Side-chain swaps in a minibinder against Protein DOWNSTREAM OF FLC

A tyrosine on a strand, next to a histidine and an arginine, marked a site otherwise made largely of loops on the target, Protein DOWNSTREAM OF FLC from Arabidopsis thaliana. The binder was a helical miniprotein of 67 residues, and each candidate was made by swapping residues in the best design so far. Every structure and binding outcome here was computed, and none was measured.

Target sequence: VGTPFHIEGSVYCDTCRFGFETIATQYIRGARVRIVCKDRVTLKSELVGVAVTGPDGKYKVAVRGDRQDQQCLAELVHSPLSRCQEADPGRSTATVILTRSNGAASTRHYANAMGFFRDEPLRGCAALRKRYLADGDNRAI

Starting binder: DIDFKAYEKYFSPEERRVFRFKMNKLKKKKSKKAYELAMEAFKKFAKQEIPSLDLLKAIDKIIEEYN

Predicted starting complex, target first:
Amino acid sequence: VGTPFHIEGSVYCDTCRFGFETIATQYIRGARVRIVCKDRVTLKSELVGVAVTGPDGKYKVAVRGDRQDQQCLAELVHSPLSRCQEADPGRSTATVILTRSNGAASTRHYANAMGFFRDEPLRGCAALRKRYLADGDNRAI
Amino acid sequence: DIDFKAYEKYFSPEERRVFRFKMNKLKKKKSKKAYELAMEAFKKFAKQEIPSLDLLKAIDKIIEEYN
Repeated sequence: VGTPFHIEGSVYCDTCRFGFETIATQYIRGARVRIVCKDRVTLKSELVGVAVTGPDGKYKVAVRGDRQDQQCLAELVHSPLSRCQEADPGRSTATVILTRSNGAASTRHYANAMGFFRDEPLRGCAALRKRYLADGDNRAI
Repeated sequence: DIDFKAYEKYFSPEERRVFRFKMNKLKKKKSKKAYELAMEAFKKFAKQEIPSLDLLKAIDKIIEEYN
């Protein structure tokens, strides 16, 4: 009997189009993601999970089987937020590790957050950019 | 120093810049302990035991504690 892996991640609206989460980030409820694994030898792809983000913008997927021989990615599928539906190329996928052979302590794995760009930056984003890039030591995003 | 090539796939380009800025600030503290704690957090992140946001928050906390 196999123990499934539990993948958790977030989907956000990049309200300033920065390419990362900030205090201005809006997490997206109802965003759709998929988990796809590619066999490293045959290069065939397999859809191994789908999910929809909850009220906090987080999704959870259970995937059976150790997949050491595959490269697995979470991928953005759709944002229901009409002003925020342009996938950020740098954040439209996230690596998912589905193996215990890497020394991970549990079967719960956190994928990097994935983001859509807002079609227009919010007002105040220029000042916010200075806080994150000019200082470099601003509090958590 | 951290070889970011092996972990580049876990950061967006802009997040890489933010992470570098924070690590440079941490290195200026000249604290071996602070650096070791940051590297421990980075290893957890690389194994997906914490998300990138939690890594960045952990680094900020270390910077404050070793001021």

Candidate 1. Swapping binder Gln48 to Met was classed as reducing predicted affinity. The swap, in the loop between the third and fourth helices, replaced an amide able to donate and accept hydrogen bonds with a flexible, nonpolar side chain. Neither this candidate nor the starting design could be placed reliably on the target, so no contact explained the difference. The starting design was kept.

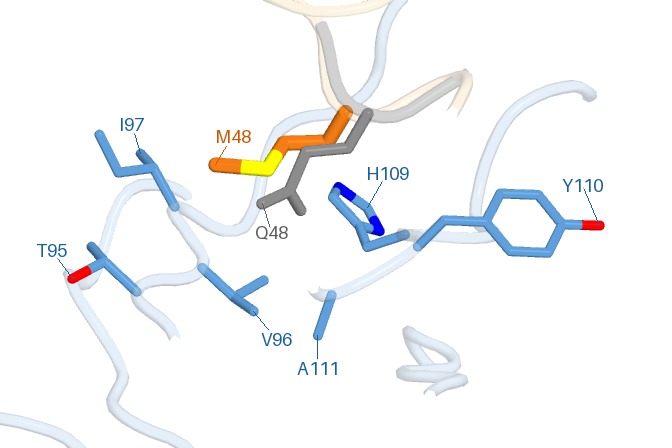
Binder Gln48 to Met, with the old side chain in gray, the new one in orange, and target residues including Thr95, Ile97 and Tyr110 in blue. Dashes in these pictures mark polar contacts in a single prediction; only those that persist from model to model count as bonds in the text.

Candidate 2. Introduced together into the binder, Lys25 to Arg, Glu49 to Leu, Pro51 to Trp and Ser52 to Asp compromised the predicted affinity. They kept a positive charge on the second helix, made the loop more hydrophobic and added an acid at the start of the fourth helix. The binding position remained uncertain, leaving no contacts to interpret, and all four swaps were dropped.

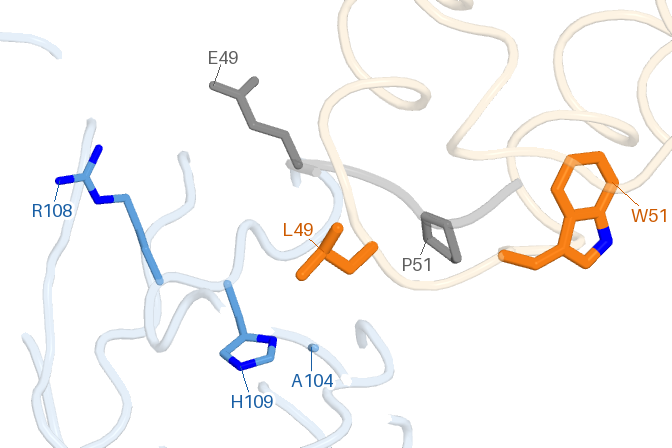
Binder Glu49 to Leu and Pro51 to Trp near target Ala104, Arg108 and His109, with the old binder laid onto the new pose.

Candidate 3. Grafting Val18 to Lys onto the starting design greatly improved its predicted grip on the target. With valine at this position on the second helix, the binder had no dependable placement. With lysine it settled into a defined complex, in which Lys18 lay against target Asn138 and hydrogen-bonded to the backbone of target Arg139. Lysine carries a charged amine on a long hydrocarbon stem, which probably let it reach a loop backbone that short, nonpolar valine could not bond to. This became the best design so far.

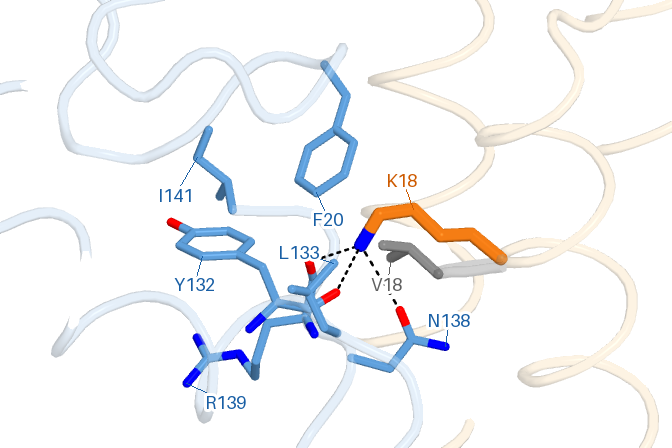
Binder Val18 to Lys, with target Phe20, Tyr132, Asn138 and Arg139.

Candidate 4. Lys18 to Ile, Phe45 to Ala, Ser52 to Ala and Leu53 to Asn were evaluated together, and this binder was predicted to bind far more weakly than the best design so far. Besides the loop contacts of binder Lys18, the swaps affected Ser52, which had hydrogen-bonded to target Asn112, and Phe45, which had grazed the same residue. Binder Leu53 had rested against target Glu21 and Ala140. No clear pose survived. Lost hydrogen bonds and lost packing could both have contributed, and the set was discarded.

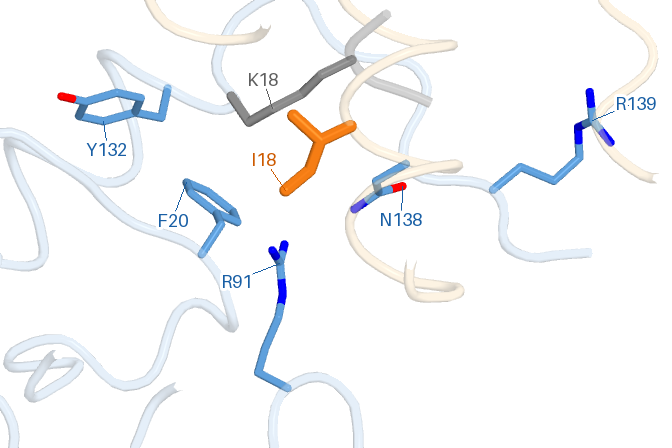
Binder Lys18 to Ile, with target Phe20, Asn138 and Arg139.

Candidate 5. When Glu15 to Asp was introduced into the best design so far, predicted binding declined sharply. Glu15, on the binder's second helix, had formed a salt bridge with target Arg91, and after the swap the complex could not be modelled with confidence. Aspartate keeps the charge but is one methylene shorter, so its reach may have been inadequate with these particular neighbors. Glutamate stayed.

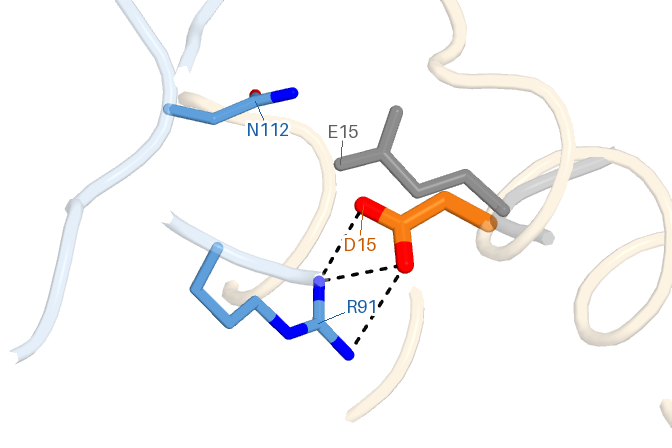
Binder Glu15 to Asp near target Arg91 and Asn112, with the old binder superimposed on the new pose.

Candidate 6. For Glu14 to Gly, Glu15 to Asp, Lys25 to Arg and Glu49 to Gln together, the predicted binding outlook was positive. Binder Glu14 had leaned on target Phe20, whereas glycine only brushed target Gly19, Phe20 and Arg91. Binder Asp15 kept the salt bridge to target Arg91, and position 25 made no lasting contact before or after. In the binder's loop, Glu49 had skimmed target Ala104, Ala105 and Tyr110, and neutral Gln49 lay just as lightly near target Ala104, Ser106, Arg108, His109 and Tyr110. Binder Lys47 lost its packing against target Gly103. Aspartate had been harmful alone, so its companions evidently changed what position 15 could accept. Removing the side chain at position 14 may have eased the shorter acid's approach, but no candidate isolated that effect. All four swaps were carried forward.

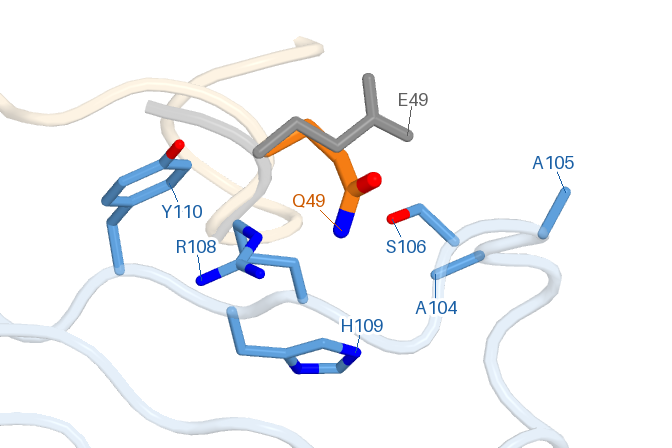
Binder Glu49 to Gln, with target Ala104, Ser106, Arg108, His109 and Tyr110.

Candidate 7. The combination of Asp15 to Tyr, Phe21 to Ser, Gln48 to Phe and Asp60 to Asn was classed as strongly reducing predicted affinity. Binder Asp15 had paired with target Arg91, binder Phe21 had covered target Gly136 and Asn138, and binder Asp60 had hydrogen-bonded to the backbone of target Ala140. Binder Gln48 had bonded to the backbone of target Thr95 and Ile97 while nestling against target Val96, Ile97, His109 and Tyr110. Aromatic rings could supply neither the acid's charge nor the amide's bonds, which may explain why the pose became unreliable, although no single swap could be blamed. None was kept.

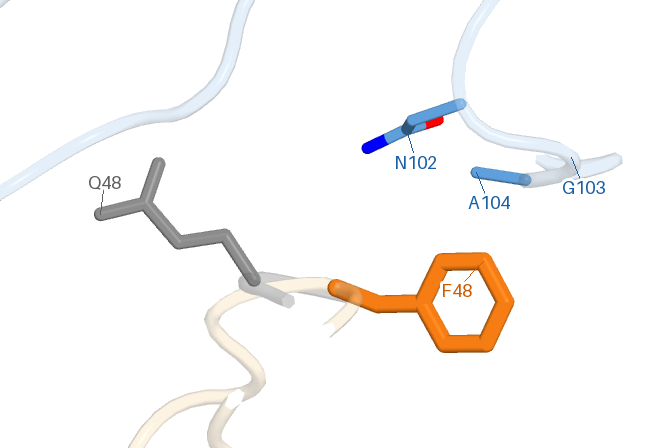
Binder Gln48 to Phe near target Asn102, Gly103 and Ala104, with the old binder laid onto the new pose.

Candidate 8. Introduced alone into the binder, Lys22 to Asp severely compromised the predicted affinity. Lys22, one helical turn from Lys18, had donated a hydrogen bond to the backbone of target Asn138. Aspartate is short, negative and unable to donate that bond, so it was probably a poor partner for the loop's carbonyl oxygens. The candidate had no settled position on the target, and lysine was retained.

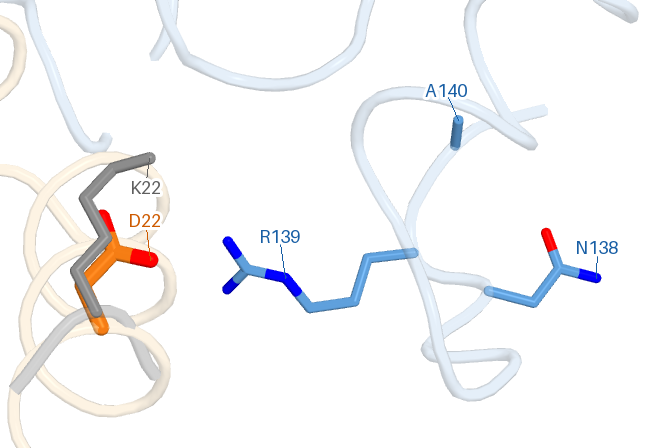
Binder Lys22 to Asp, with target Asn138, Arg139 and Ala140.

Candidate 9. Grafting Ser12 to Gln, Ala46 to Trp, Lys47 to Phe and Pro51 to Val onto the best design so far greatly loosened its predicted grip. Binder Ser12 had sat against target Arg91 and hydrogen-bonded to target Asn112, while binder Pro51 had rested on target Tyr110. Ala46 and Lys47, ending the binder's third helix, had made only glancing contacts around target Ile97. Bulky rings there, or the loss of proline's rigidity, might have disturbed the adjoining loop, but the new placement was too uncertain to tell. The swaps were dropped.

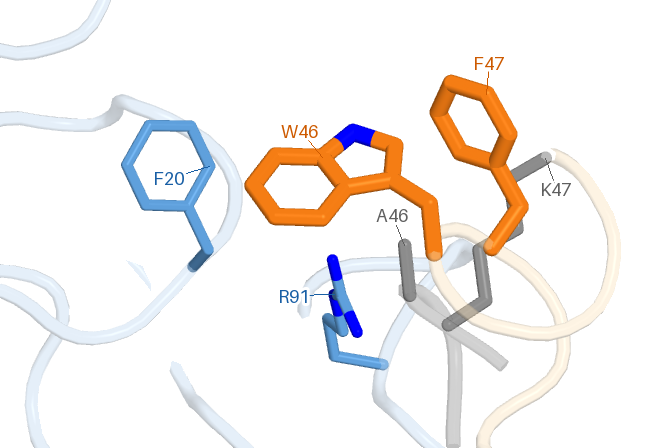
Binder Lys47 to Phe and Ala46 to Trp near target Phe20 and Arg91, with the old binder overlaid on the new pose.

Candidate 10. Asp15 to Glu, Lys18 to Trp, Lys22 to Leu and Gln48 to Ile were evaluated as a set, and this binder was expected to bind far more weakly than the best design so far. Glutamate at position 15 had reached target Arg91 in an earlier design, making it the least obvious culprit. The other swaps each replaced a side chain that had hydrogen-bonded to target backbone with a largely hydrophobic one. No trustworthy complex emerged, suggesting that nonpolar surface did not make up for those bonds. The set was rejected.

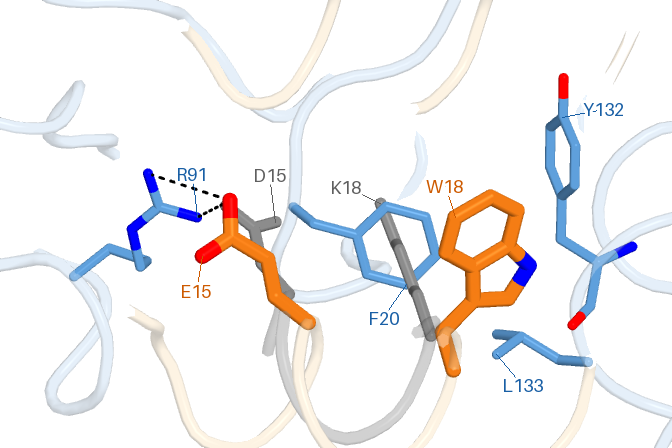
Binder Lys18 to Trp and Asp15 to Glu near target Phe20, Arg91, Tyr132 and Leu133, with the old binder laid onto the new pose.

Candidate 11. When Leu56 to Tyr was introduced, predicted binding fell steeply. Leu56, on the binder's fourth helix, had pressed against target Ala140, whereas the tyrosine version could not be positioned with any certainty. Leucine suits an alanine's methyl group, and a longer, rigid ring with a polar tip may not have fitted the same space. Leucine stayed.

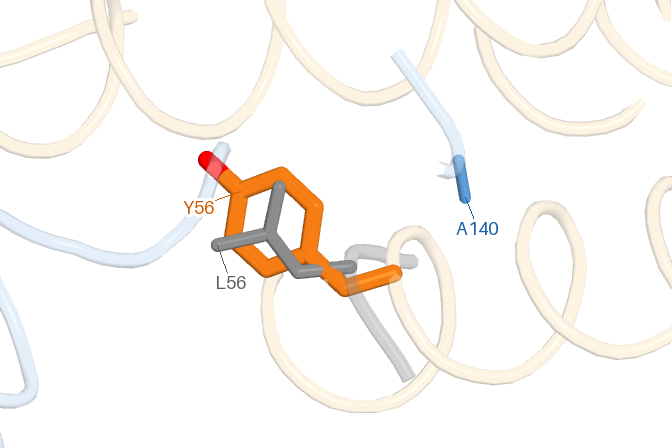
Binder Leu56 to Tyr, with target Ala140.

Candidate 12. For Phe11 to Asn, Arg17 to Leu, Lys22 to Asp and Lys57 to Tyr, the predicted binding outlook was strongly negative. Binder Phe11 had grazed target Asn112, binder Arg17 had brushed target Tyr132, Leu133 and Asn138, and binder Lys57 had lain against target Ile141. The new complex was poorly defined. Lys22 to Asp, which removed a donor to the target's Asn138 backbone, had been very damaging alone and could have accounted for the result, so little was learned about the other swaps. All were discarded.

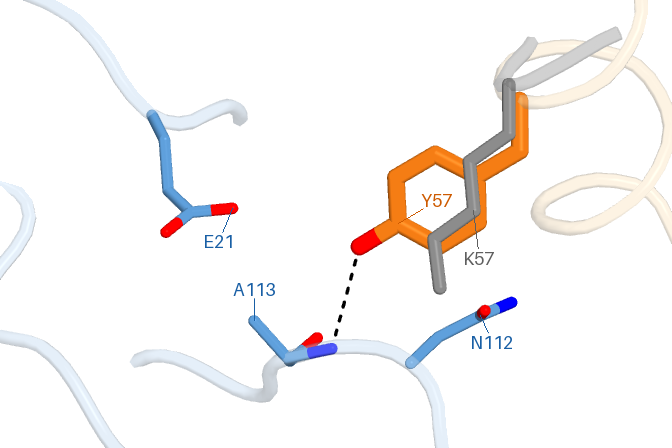
Binder Lys57 to Tyr near target Glu21, Asn112 and Ala113, with the old binder superimposed on the new pose.

Candidate 13. The single swap Gln48 to His was classed as greatly reducing predicted affinity. Binder Gln48 had bonded through its side chain to the backbone of target Thr95 and Ile97, and through its own backbone to that of target Tyr110. With histidine, the binder lost its dependable placement. Histidine can also form hydrogen bonds, so polarity alone seemed insufficient, and the site probably favored glutamine's reach and its arrangement of donor and acceptor. Glutamine was kept.

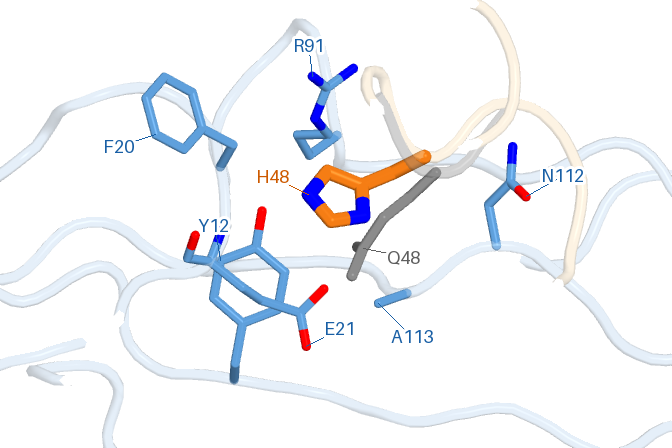
Binder Gln48 to His near target Tyr12, Phe20, Glu21, Arg91 and Asn112, with the old binder overlaid on the new pose.

Candidate 14. Introduced into the binder, Lys18 to Thr gave a much lower predicted affinity. In the best design so far, Lys18 had lain against target Phe20 and Asn138 and hydrogen-bonded to the backbone of target Glu21 and Arg139, linking loops far apart in sequence. Threonine left the pose unresolved. Its hydroxyl is uncharged and sits close to the helix, probably too far away to replace lysine's amine. The swap was dropped.

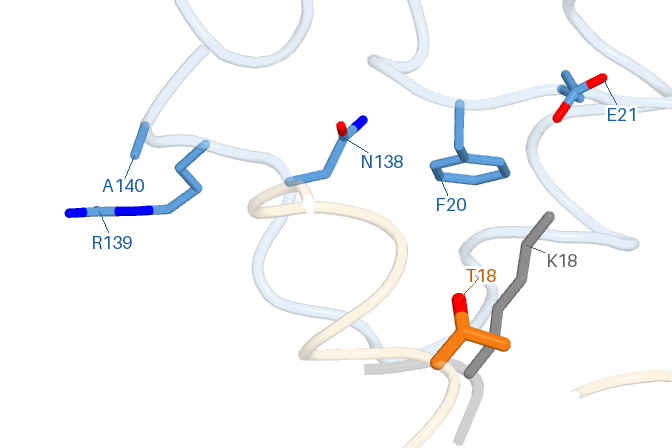
Binder Lys18 to Thr, with target Phe20, Glu21, Asn138 and Arg139.

Candidate 15. Grafting Asp60 to Leu onto the best design so far left its predicted grip far looser. Asp60, on the binder's fourth helix, had hydrogen-bonded to the backbone of target Ala140, near the end of the chain. Leucine has a similar branched shape but no acceptor, and no reliable arrangement was found for it. The bond may have helped hold the target's tail against the helix. Aspartate was retained.

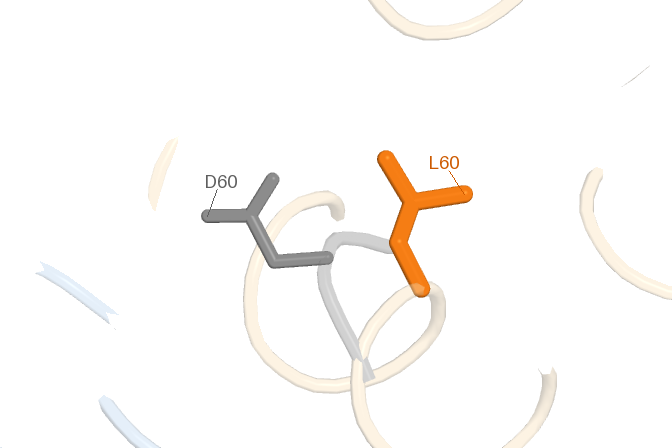
Binder Asp60 to Leu, with the old binder laid onto the new pose and no target residue close enough to be drawn.

Candidate 16. Lys18 to Val was evaluated, and this binder was predicted to bind far more weakly than the best design so far. The restored valine still rested on target Phe20 but lacked lysine's backbone bonds and its contact with target Asn138. Binder Phe21 and Lys22 also lost their hold on that asparagine, and binder Leu53 came off target Ala140. New packing of binder Phe21 on target Leu133, and packing and a salt bridge between binder Arg25 and target Asp137, did not compensate. Lysine appeared to organize the target's tail for other residues as well, and it stayed.

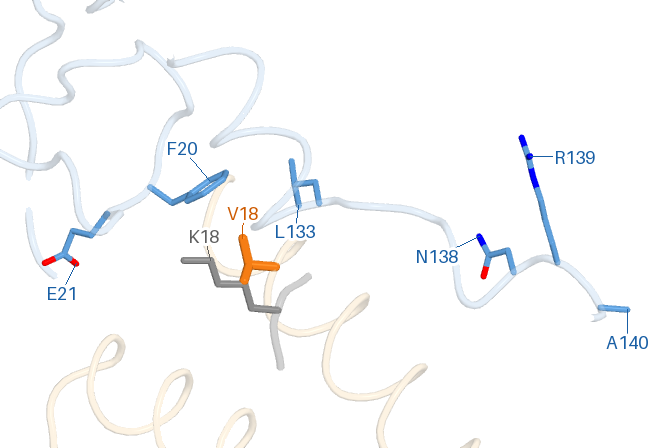
Binder Lys18 to Val, with target Phe20, Glu21, Leu133, Asn138 and Arg139.

Candidate 17. When Phe21 to Val was introduced into the best design so far, predicted binding improved slightly. Phe21, on the binder's second helix, had covered target Gly136 and Asn138, and valine kept only the asparagine contact. Meanwhile binder Arg25 gained hydrogen bonds to the backbone of target Ala134 and Gly136, and the backbone of binder Lys18 bonded to target Asn138. The smaller side chain may have let the target's loop draw closer to the helix. The swap was kept.

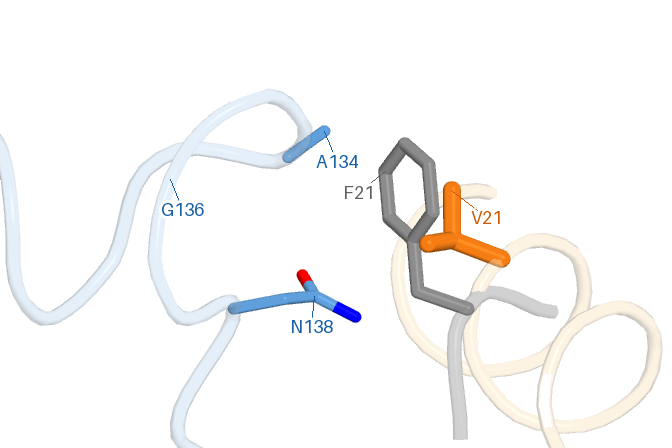
Binder Phe21 to Val, with target Ala134, Gly136 and Asn138.

The best design overall was candidate 17, which carried Glu14 to Gly, Glu15 to Asp, Val18 to Lys, Phe21 to Val, Lys25 to Arg and Glu49 to Gln. Its interface was modelled with confidence, and its predicted binding was far better than that of the starting design.

Final binder: DIDFKAYEKYFSPGDRRKFRVKMNRLKKKKSKKAYELAMEAFKKFAKQQIPSLDLLKAIDKIIEEYN

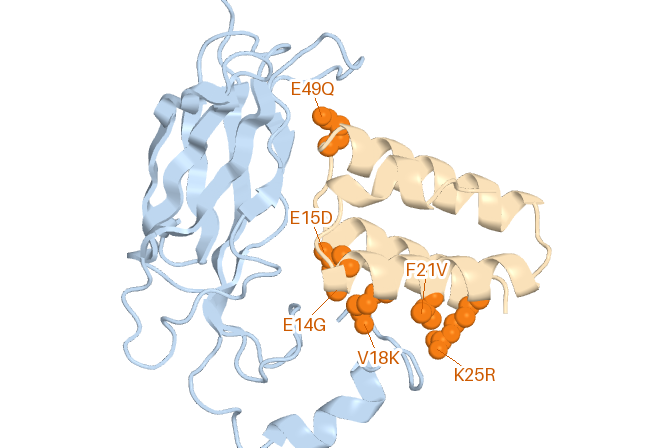
The whole final complex, with the target in pale blue, the binder in pale orange and the side chains that differ from the start as orange spheres.

The predictions favored a binder that hydrogen-bonded to the target's exposed backbone. On the binder's second helix, this meant lysines at positions 18 and 22, reaching the target's tail around Asn138 and Arg139. Valine was slightly preferred to phenylalanine at position 21, and with it binder Arg25 also reached the tail. An acid at position 15 paired with target Arg91, although aspartate was favored only alongside the swaps at positions 14, 25 and 49.

Further along the binder, the predictions favored glutamine at position 48 against target Thr95, Ile97 and Tyr110, and leucine at 56 and aspartate at 60 against target Ala140. Binder Ser12, Pro51, Ser52, Leu53 and Lys57 added contacts whose individual worth was never isolated. The changes to avoid were short or nonpolar side chains at position 18, an acid at 22, replacements for the amide at 48, a bulky ring at 56 and a hydrophobic side chain in place of the acceptor at 60.